# Fitting a minibinder to the surface of RsfS

The surface in front of us belongs to RsfS, the bacterial ribosomal silencing factor. Its strands display a tryptophan and other nonpolar side chains alongside acidic ones, while the neighbouring helices and loops add more aromatic rings and leucines. We cover this patch with a 77-residue minibinder. Every structure and binding effect we discuss is computed, and none is measured.

Here is the target: MKKKISLKAAISKKAMNISLLDLRGFSNFTDYFLIMSGSSDRHTQAIAQEILTKMKEHGYSPIGIEGFNQGHWILLDYGDLVIHIFFEPIRAYYDLEGLWIEVPRIDWQKLYSLKGED

And here is the starting binder: MVTEKEREKQIEFLRRLMYIALGFPGISYRAVYITSGLSREIAVKVMIEAAEEYAEDNGLSEEELEEAIREIREAAQ

In silico complex, binder last:
Amino acid sequence: MKKKISLKAAISKKAMNISLLDLRGFSNFTDYFLIMSGSSDRHTQAIAQEILTKMKEHGYSPIGIEGFNQGHWILLDYGDLVIHIFFEPIRAYYDLEGLWIEVPRIDWQKLYSLKGED
Amino acid sequence: MVTEKEREKQIEFLRRLMYIALGFPGISYRAVYITSGLSREIAVKVMIEAAEEYAEDNGLSEEELEEAIREIREAAQ
Repeated sequence: MKKKISLKAAISKKAMNISLLDLRGFSNFTDYFLIMSGSSDRHTQAIAQEILTKMKEHGYSPIGIEGFNQGHWILLDYGDLVIHIFFEPIRAYYDLEGLWIEVPRIDWQKLYSLKGED
Repeated sequence: MVTEKEREKQIEFLRRLMYIALGFPGISYRAVYITSGLSREIAVKVMIEAAEEYAEDNGLSEEELEEAIREIREAAQ
């Protein structure tokens, strides 16, 4: 349910380059990374704010928020889901997604298109 | 279950990520710590080792390295 809510919010704010990573078996702290990009620091902030707003409407509050004020790498920690919002040039320049190259990806487009609330 | 090989990959991942964060403004050390998936003790040790390596490679002063280490310890609390 958190994945669907956050995906819909991100897409409504035109988040780019979305990846959903399955960390079960790779991390002791979380089950999923949801990774996306914005085209500017203000765009990343707008995406993050929309996610925060929509998640709150469904009763979810983050355990932690990092990097919001700078907008370069915003992390929203919801416990079993961690959302990463990068200013796209930073993501590309450092190849940060390459650090998780061995982590399985989930077809987020199928999740986004499914009917009903999870 | 995390194998020894998987833990070694997590440590190498954290070392590289922390090294990048030291050289790039606006990356939160707390975000690096959270992303690591490692115990506090292991993560802090690896992050400090990365900072020491970065300092040697890039000529950081002792004061700059001490500040980075202080920030790393705060991030992991």

The binder's first helix lays F13, L17 and I20 against the target's helical residues Y94, L96, L99 and W100. A loop and the second helix reach the target's strands around E66, W73 and L75. We compare each variant with the parent, meaning the best design so far.

## F to Y at position 13

Our model estimates that F to Y at position 13 diminishes binding. In the parent, this first-helix ring rests against target L99 and W100. Tyrosine adds only a hydroxyl, which may be poorly accommodated among those nonpolar neighbours, but the variant cannot be placed reliably enough to check. We keep the parent.

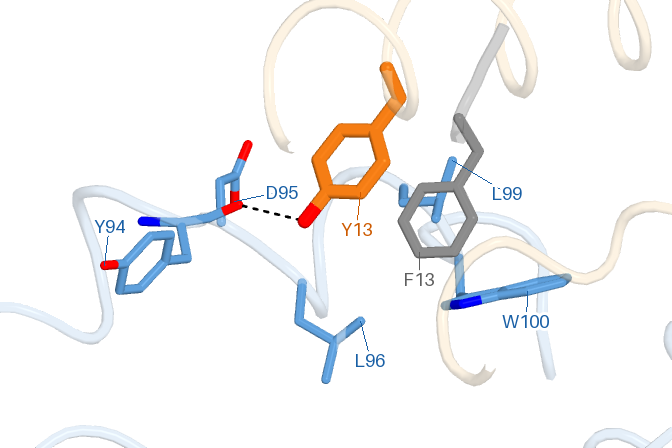
F to Y at position 13, with the old side chain gray, the new one orange and target residues, including L96, L99 and W100, blue. Each close-up shows one of several predicted models, with close polar atoms joined by dashes; some don't hold up in repeat predictions, and the text doesn't count them.

## R to H at position 30

All told, the variant with R to H at position 30 is predicted to bind far more weakly. Binder R30, in the second helix, forms a salt bridge with target E66. Histidine is shorter and mostly uncharged, so it plausibly cannot replace that interaction, although its own contacts remain uncertain.

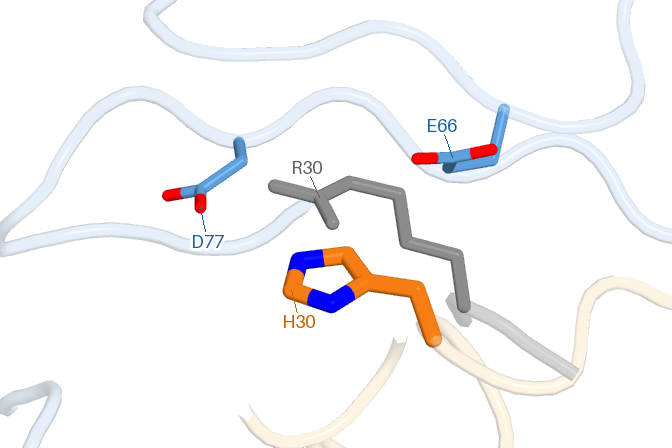
R to H at position 30, beside target E66 and D77.

## K to N at position 9, I to V at 27, V to S at 32

We change the binder by K to N at position 9, I to V at 27 and V to S at 32. What follows is a large predicted loss of binding. In the parent, K9 pairs with target E102, while binder I27 and V32 both touch target W73. No trustworthy arrangement emerges for the variant. Less nonpolar cover for that tryptophan could be responsible, but we cannot separate the edits.

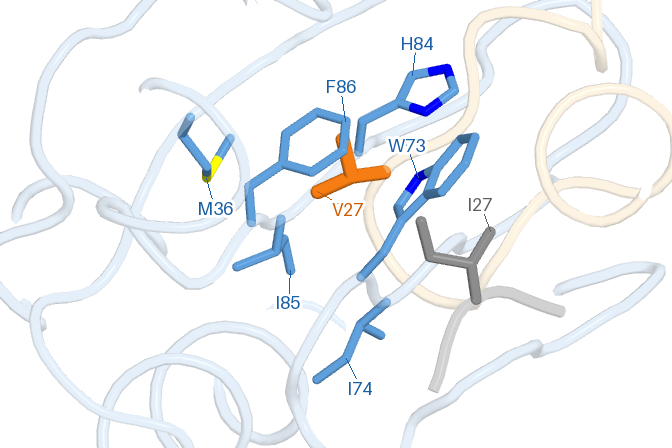
I to V at position 27, overlaid on the parent's pose near target W73, H84 and F86.

## T to A at position 35

The expected effect of T to A at position 35 is much stronger binding. The threonine, in the second helix, lies against target F33 and W100. With alanine the binder shifts, so that this residue meets target W73 and its backbone hydrogen-bonds to W100. A smaller side chain may let the helix settle more comfortably.

Elsewhere, binder M1 gains a backbone hydrogen bond with target G25, and binder Q10 reaches target L99. Some contacts go, including binder F24 with target I90, and binder E6 ends up near the like-charged target E102. This variant becomes the parent.

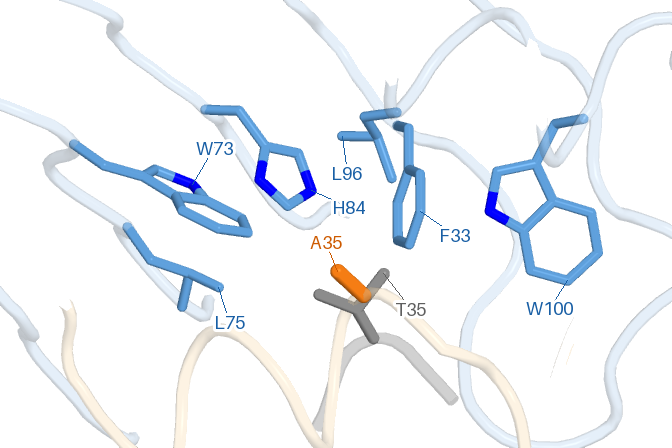
T to A at position 35, among target F33, W73, L96 and W100.

## R to D at position 30, I to V at 34, A to I at 35

When we assess R to D at position 30, I to V at 34 and A to I at 35, predicted binding falls far below the parent's. The new contacts are unresolved. Aspartate could repel target E66, the arginine's partner, and isoleucine could crowd the alanine's place beside target W73. Valine, meanwhile, shortens a side chain that touches target F29, L75 and V82.

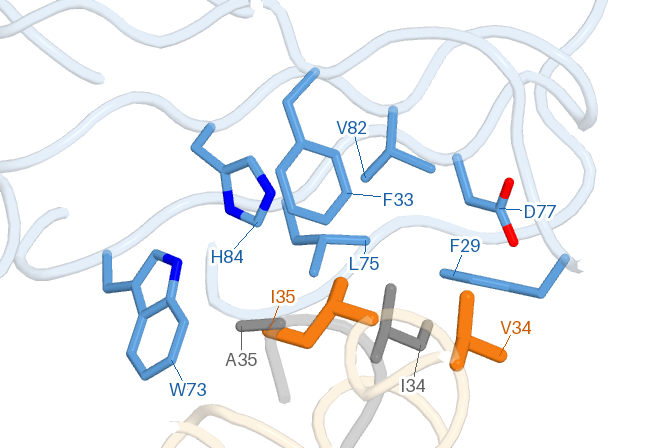
A to I at position 35 and I to V at 34, near target F29, F33, W73 and L75.

## I to M at position 34

Our model estimates that I to M at position 34 weakens binding. Methionine keeps the contact with target L75 but trades F29 and V82 for the acidic D77. A branched side chain seems to suit this nonpolar patch better than a long, flexible one.

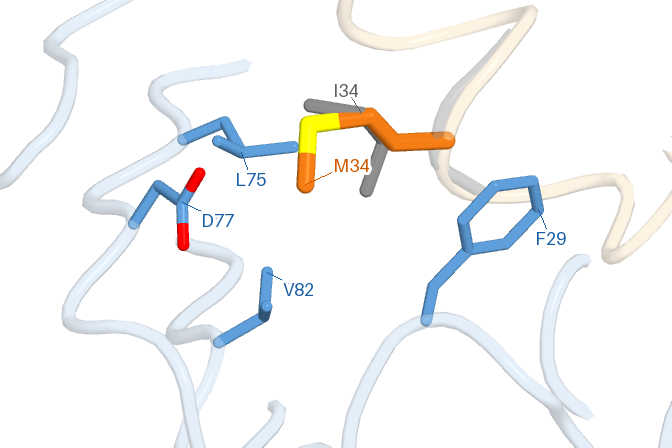
I to M at position 34, with target F29, L75, D77 and V82.

## K to R at position 9

All told, the variant with K to R at position 9 is predicted to bind about as well as the parent. The lysine now only grazes target L99 and I101. Arginine makes a salt bridge with target E102, while binder L17 loses touch with target W73. These changes may offset each other, and we keep the lysine.

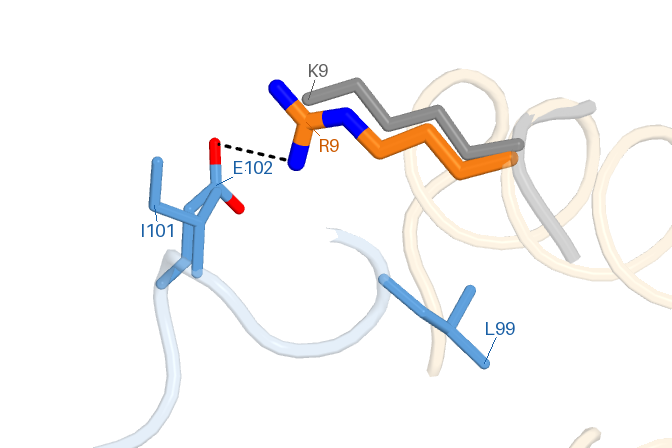
K to R at position 9, near target L99, I101 and E102.

## R to N at position 16, A to S at 31, I to K at 34

We change the binder by R to N at position 16, A to S at 31 and I to K at 34. The computed result is severe impairment, with no dependable placement on the target. The parent's R16 hydrogen-bonds to the backbone of target Y93 and Y94, and its A31 and I34 both cover target L75. Burying polar or charged groups there is probably costly, though any of the edits could contribute.

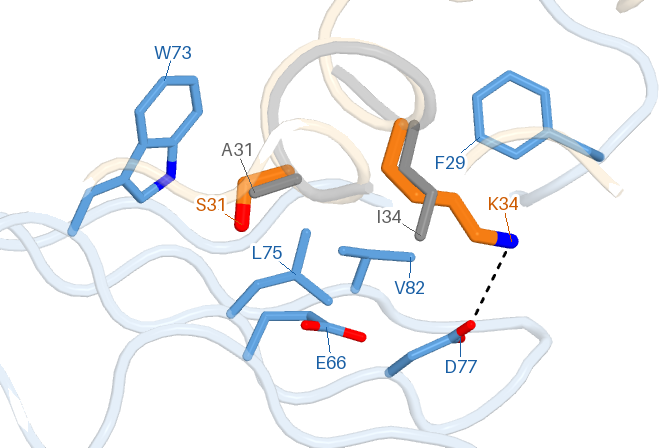
I to K at position 34 and A to S at 31, facing target F29, W73, L75 and V82.

## E to L at position 6, L to A at 17, S to P at 39

The expected effect of E to L at position 6, L to A at 17 and S to P at 39 is stronger binding. Binder L6 removes a negative charge near target E102 and nestles against target F26 and W100. Binder A17 keeps target Y94 but gives up W73, and loop position 39 has no lasting contact before or after. Binder F24 also regains target I90.

Replacing repulsion with nonpolar contact is an appealing explanation, but no variant tests it alone. We carry all three edits forward.

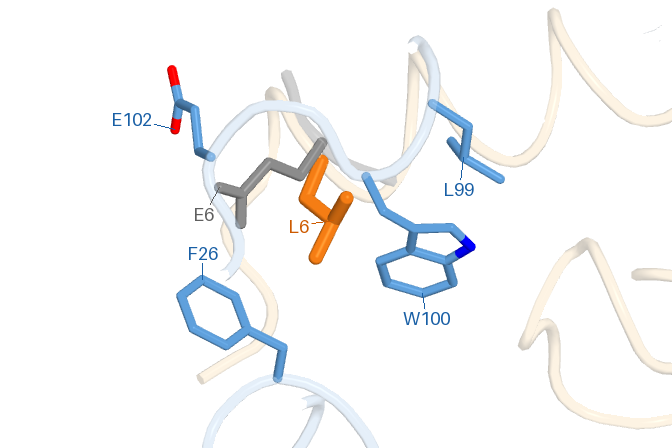
E to L at position 6, with target F26, W100 and E102.

## K to E at position 9, F to D at 13, S to N at 28

Assessed against the parent, the variant with K to E at position 9, F to D at 13 and S to N at 28 has far weaker predicted binding. We have no reliable view of its interface. In the parent, K9 is peripheral, F13 sits against target L96 and L99, and binder S28 hydrogen-bonds to target E66. A charge beside those leucines may hurt, as may disturbing that hydrogen bond.

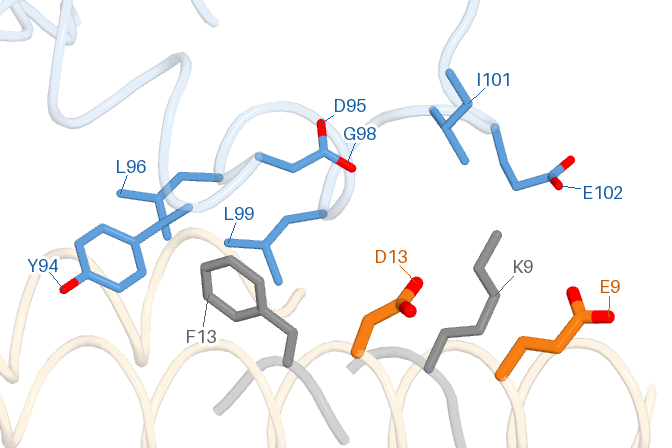
F to D at position 13 and K to E at 9, near target L96, L99 and E102.

## F to W at position 13

Our model estimates that F to W at position 13 boosts binding. Tryptophan retains target L96 and L99, extends to Y94 and hydrogen-bonds to its backbone, while binder R16 gives up its own bond to that residue. The indole offers a broader face and a differently placed donor than tyrosine, which may explain their opposite outcomes. This is our new parent.

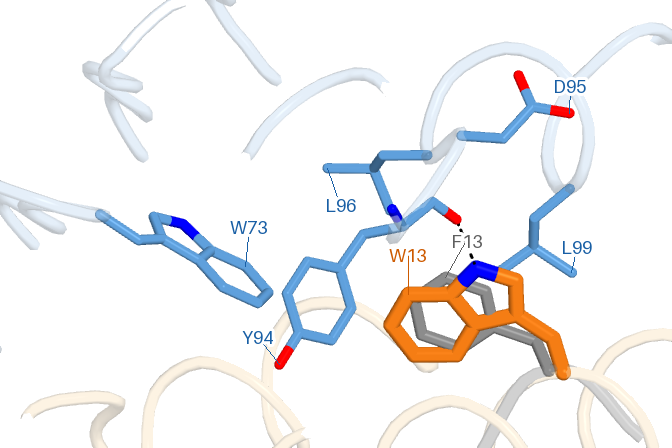
F to W at position 13, beside target Y94, L96 and L99.

## W to M at position 13

All told, the variant with W to M at position 13 is predicted to bind far more weakly. Of the tryptophan's partners, methionine keeps only target L99, and the hydrogen bond disappears. Binder L6 also loses target F26. Being nonpolar is apparently not enough here.

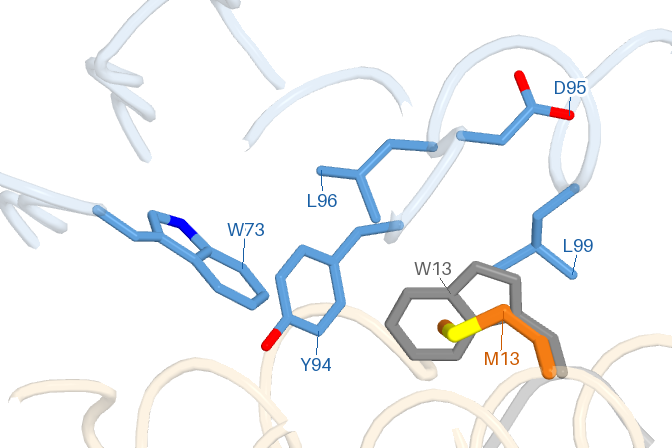
W to M at position 13, beside target Y94, L96 and L99.

## I to F at position 27

We change the binder by I to F at position 27. What follows is a drop in predicted binding. The loop's isoleucine leans on target W73, whereas phenylalanine finds no consistent partner, perhaps because the ring fits the space poorly. New first-helix contacts with target Y93 and Y94 do not make up the difference.

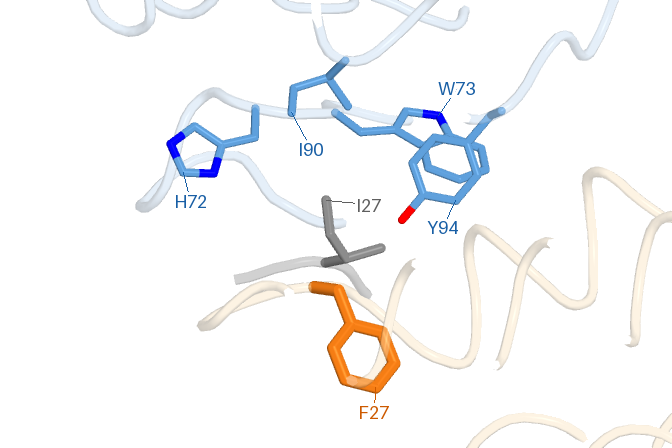
I to F at position 27, among target H72, W73, I90 and Y94.

## I to F at position 27, R to L at 30, A to M at 35

The expected effect of I to F at position 27, R to L at 30 and A to M at 35 is much weaker binding. Binder F27 again misses target W73, and binder L30 touches target E66 without offering a positive charge. The methionine adds contacts with target F33, H84 and F86, but the backbone hydrogen bond to W100 is gone. So a side chain can touch more of the target while the design as a whole fares worse.

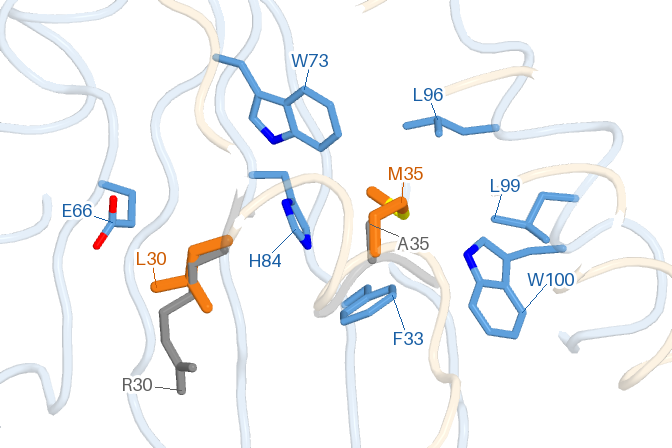
A to M at position 35 and R to L at 30, with target F33, E66, W73 and W100.

## A to I at position 17, F to H at 24, V to F at 32

When we assess A to I at position 17, F to H at 24 and V to F at 32, modelled binding is far weaker than the parent's. Histidine loses the loop's hold on target H72 and I90. The larger binder residues I17 and F32 still meet target Y94 and W73 respectively, but binder W13, I20 and I27 lose their packing there. Crowding is one possible reading.

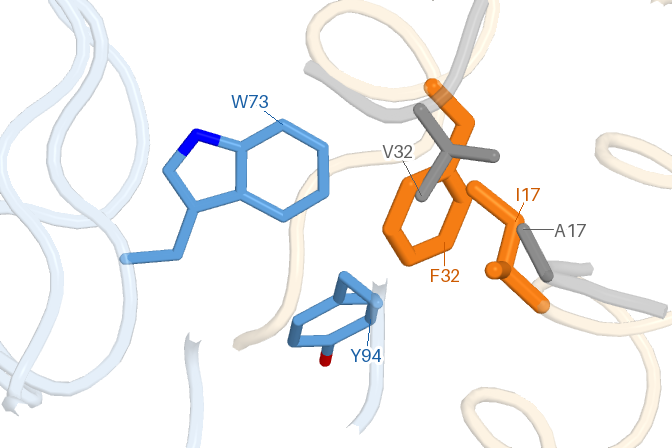
V to F at position 32 and A to I at 17, against target W73 and Y94.

## Q to I at position 10, R to H at 16, I to L at 27

Our model estimates that Q to I at position 10, R to H at 16 and I to L at 27 together greatly diminish binding. Position 10 keeps target L99 and W100. However, histidine drops the hydrogen bond to the backbone of target Y93, and the new leucine faces Y94 instead of W73. Binder L6 also leaves target W100. We cannot say which loss matters most.

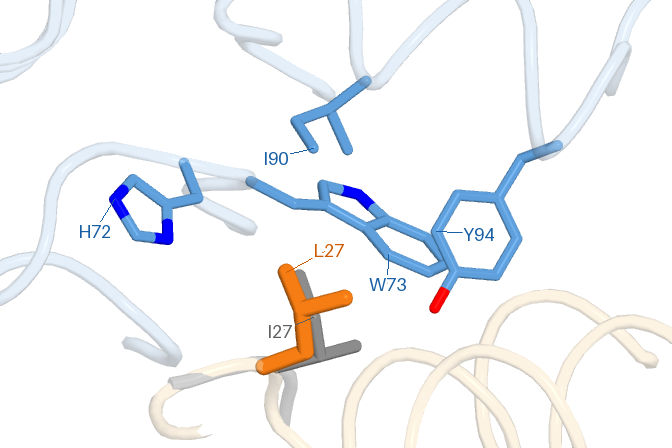
I to L at position 27, near target W73 and Y94.

## K to D at position 45

All told, the variant with K to D at position 45 is predicted to bind much as the parent does. Neither side chain at this third-helix position engages the target, which probably explains why reversing the charge matters so little. The parent stays.

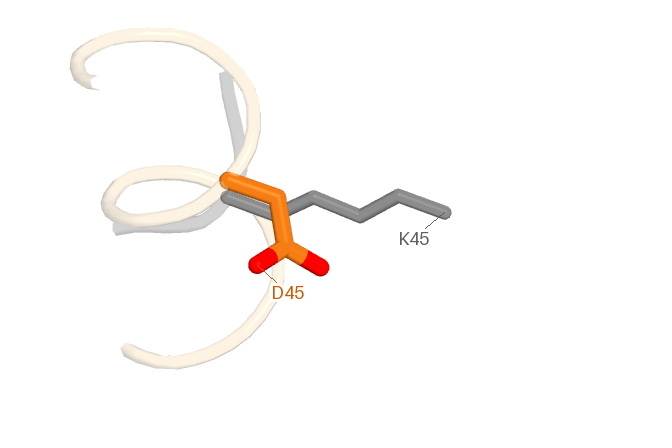
K to D at position 45, with no target residue close enough to draw.

## R to K at position 16, G to S at 26, I to V at 34

We change the binder by R to K at position 16, G to S at 26 and I to V at 34. What follows is essentially no net effect on predicted binding. Lysine loses the bond to target Y93, while serine meets target Q70 and hydrogen-bonds to H72. Valine retains target L75 and V82 and adds F29. Gains and losses may balance, and we do not adopt these edits.

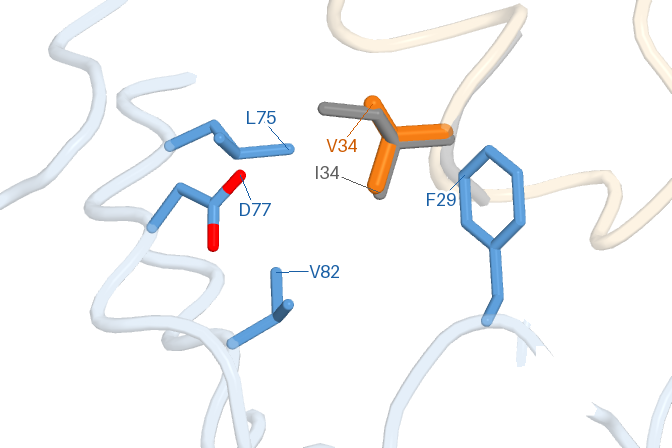
I to V at position 34, with target F29, L75 and V82.

## K to E at position 9

The expected effect of K to E at position 9 is that binding gets neither appreciably stronger nor weaker. Glutamate, like lysine, only brushes target L99, and we keep the parent. This suggests that the earlier loss involving this edit owes more to its companions at positions 13 and 28.

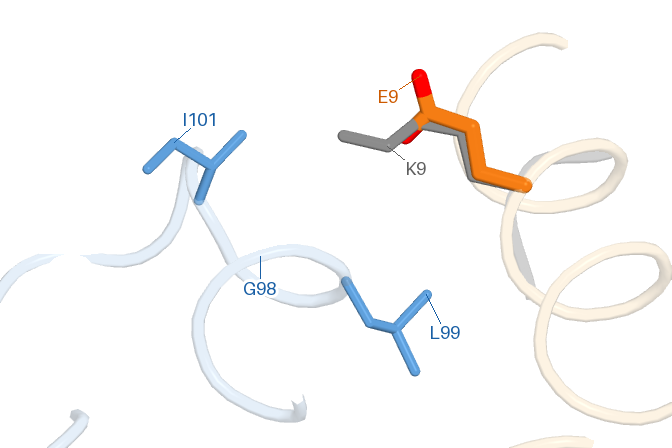
K to E at position 9, near target G98, L99 and I101.

## What this surface asks of a binder

Our best design carries E to L at position 6, F to W at 13, L to A at 17, T to A at 35 and S to P at 39. It is predicted to bind far better than the start, with a confidently modelled interface.

Here is its sequence: MVTEKLREKQIEWLRRAMYIALGFPGISYRAVYIASGLPREIAVKVMIEAAEEYAEDNGLSEEELEEAIREIREAAQ

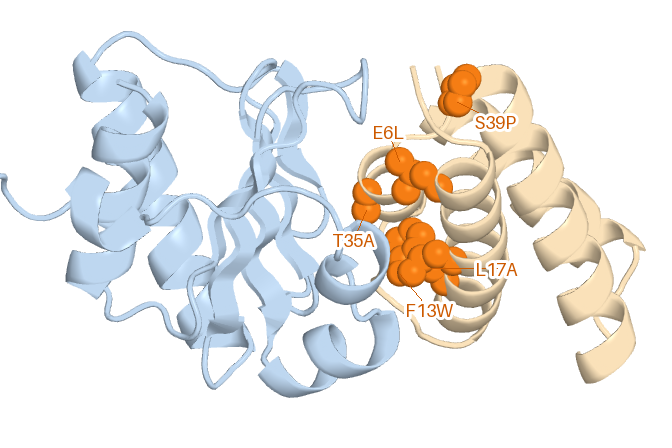
The whole final complex, with the target pale blue, the binder pale orange and side chains that differ from the start as orange spheres.

The clearest preferences come from single edits. The predictions favor tryptophan at binder position 13, spanning target Y94, L96 and L99, and a small alanine at 35, where the backbone can bond to target W100. They prefer isoleucine to phenylalanine at 27, beside target W73, and arginine to histidine at 30, beside target E66. At 34, over target L75 and V82, they prefer isoleucine to methionine.

Combined edits give more tentative advice. The predictions favor a nonpolar residue at binder position 6 and appear to tolerate valine at 34. They support keeping phenylalanine at 24, serine at 28 and compact nonpolar residues at 17, 31 and 32. Positions 9 and 45, each tested alone, accept either charge. What the predictions tend to disfavor is charge on the target's nonpolar patches and added bulk around its W73.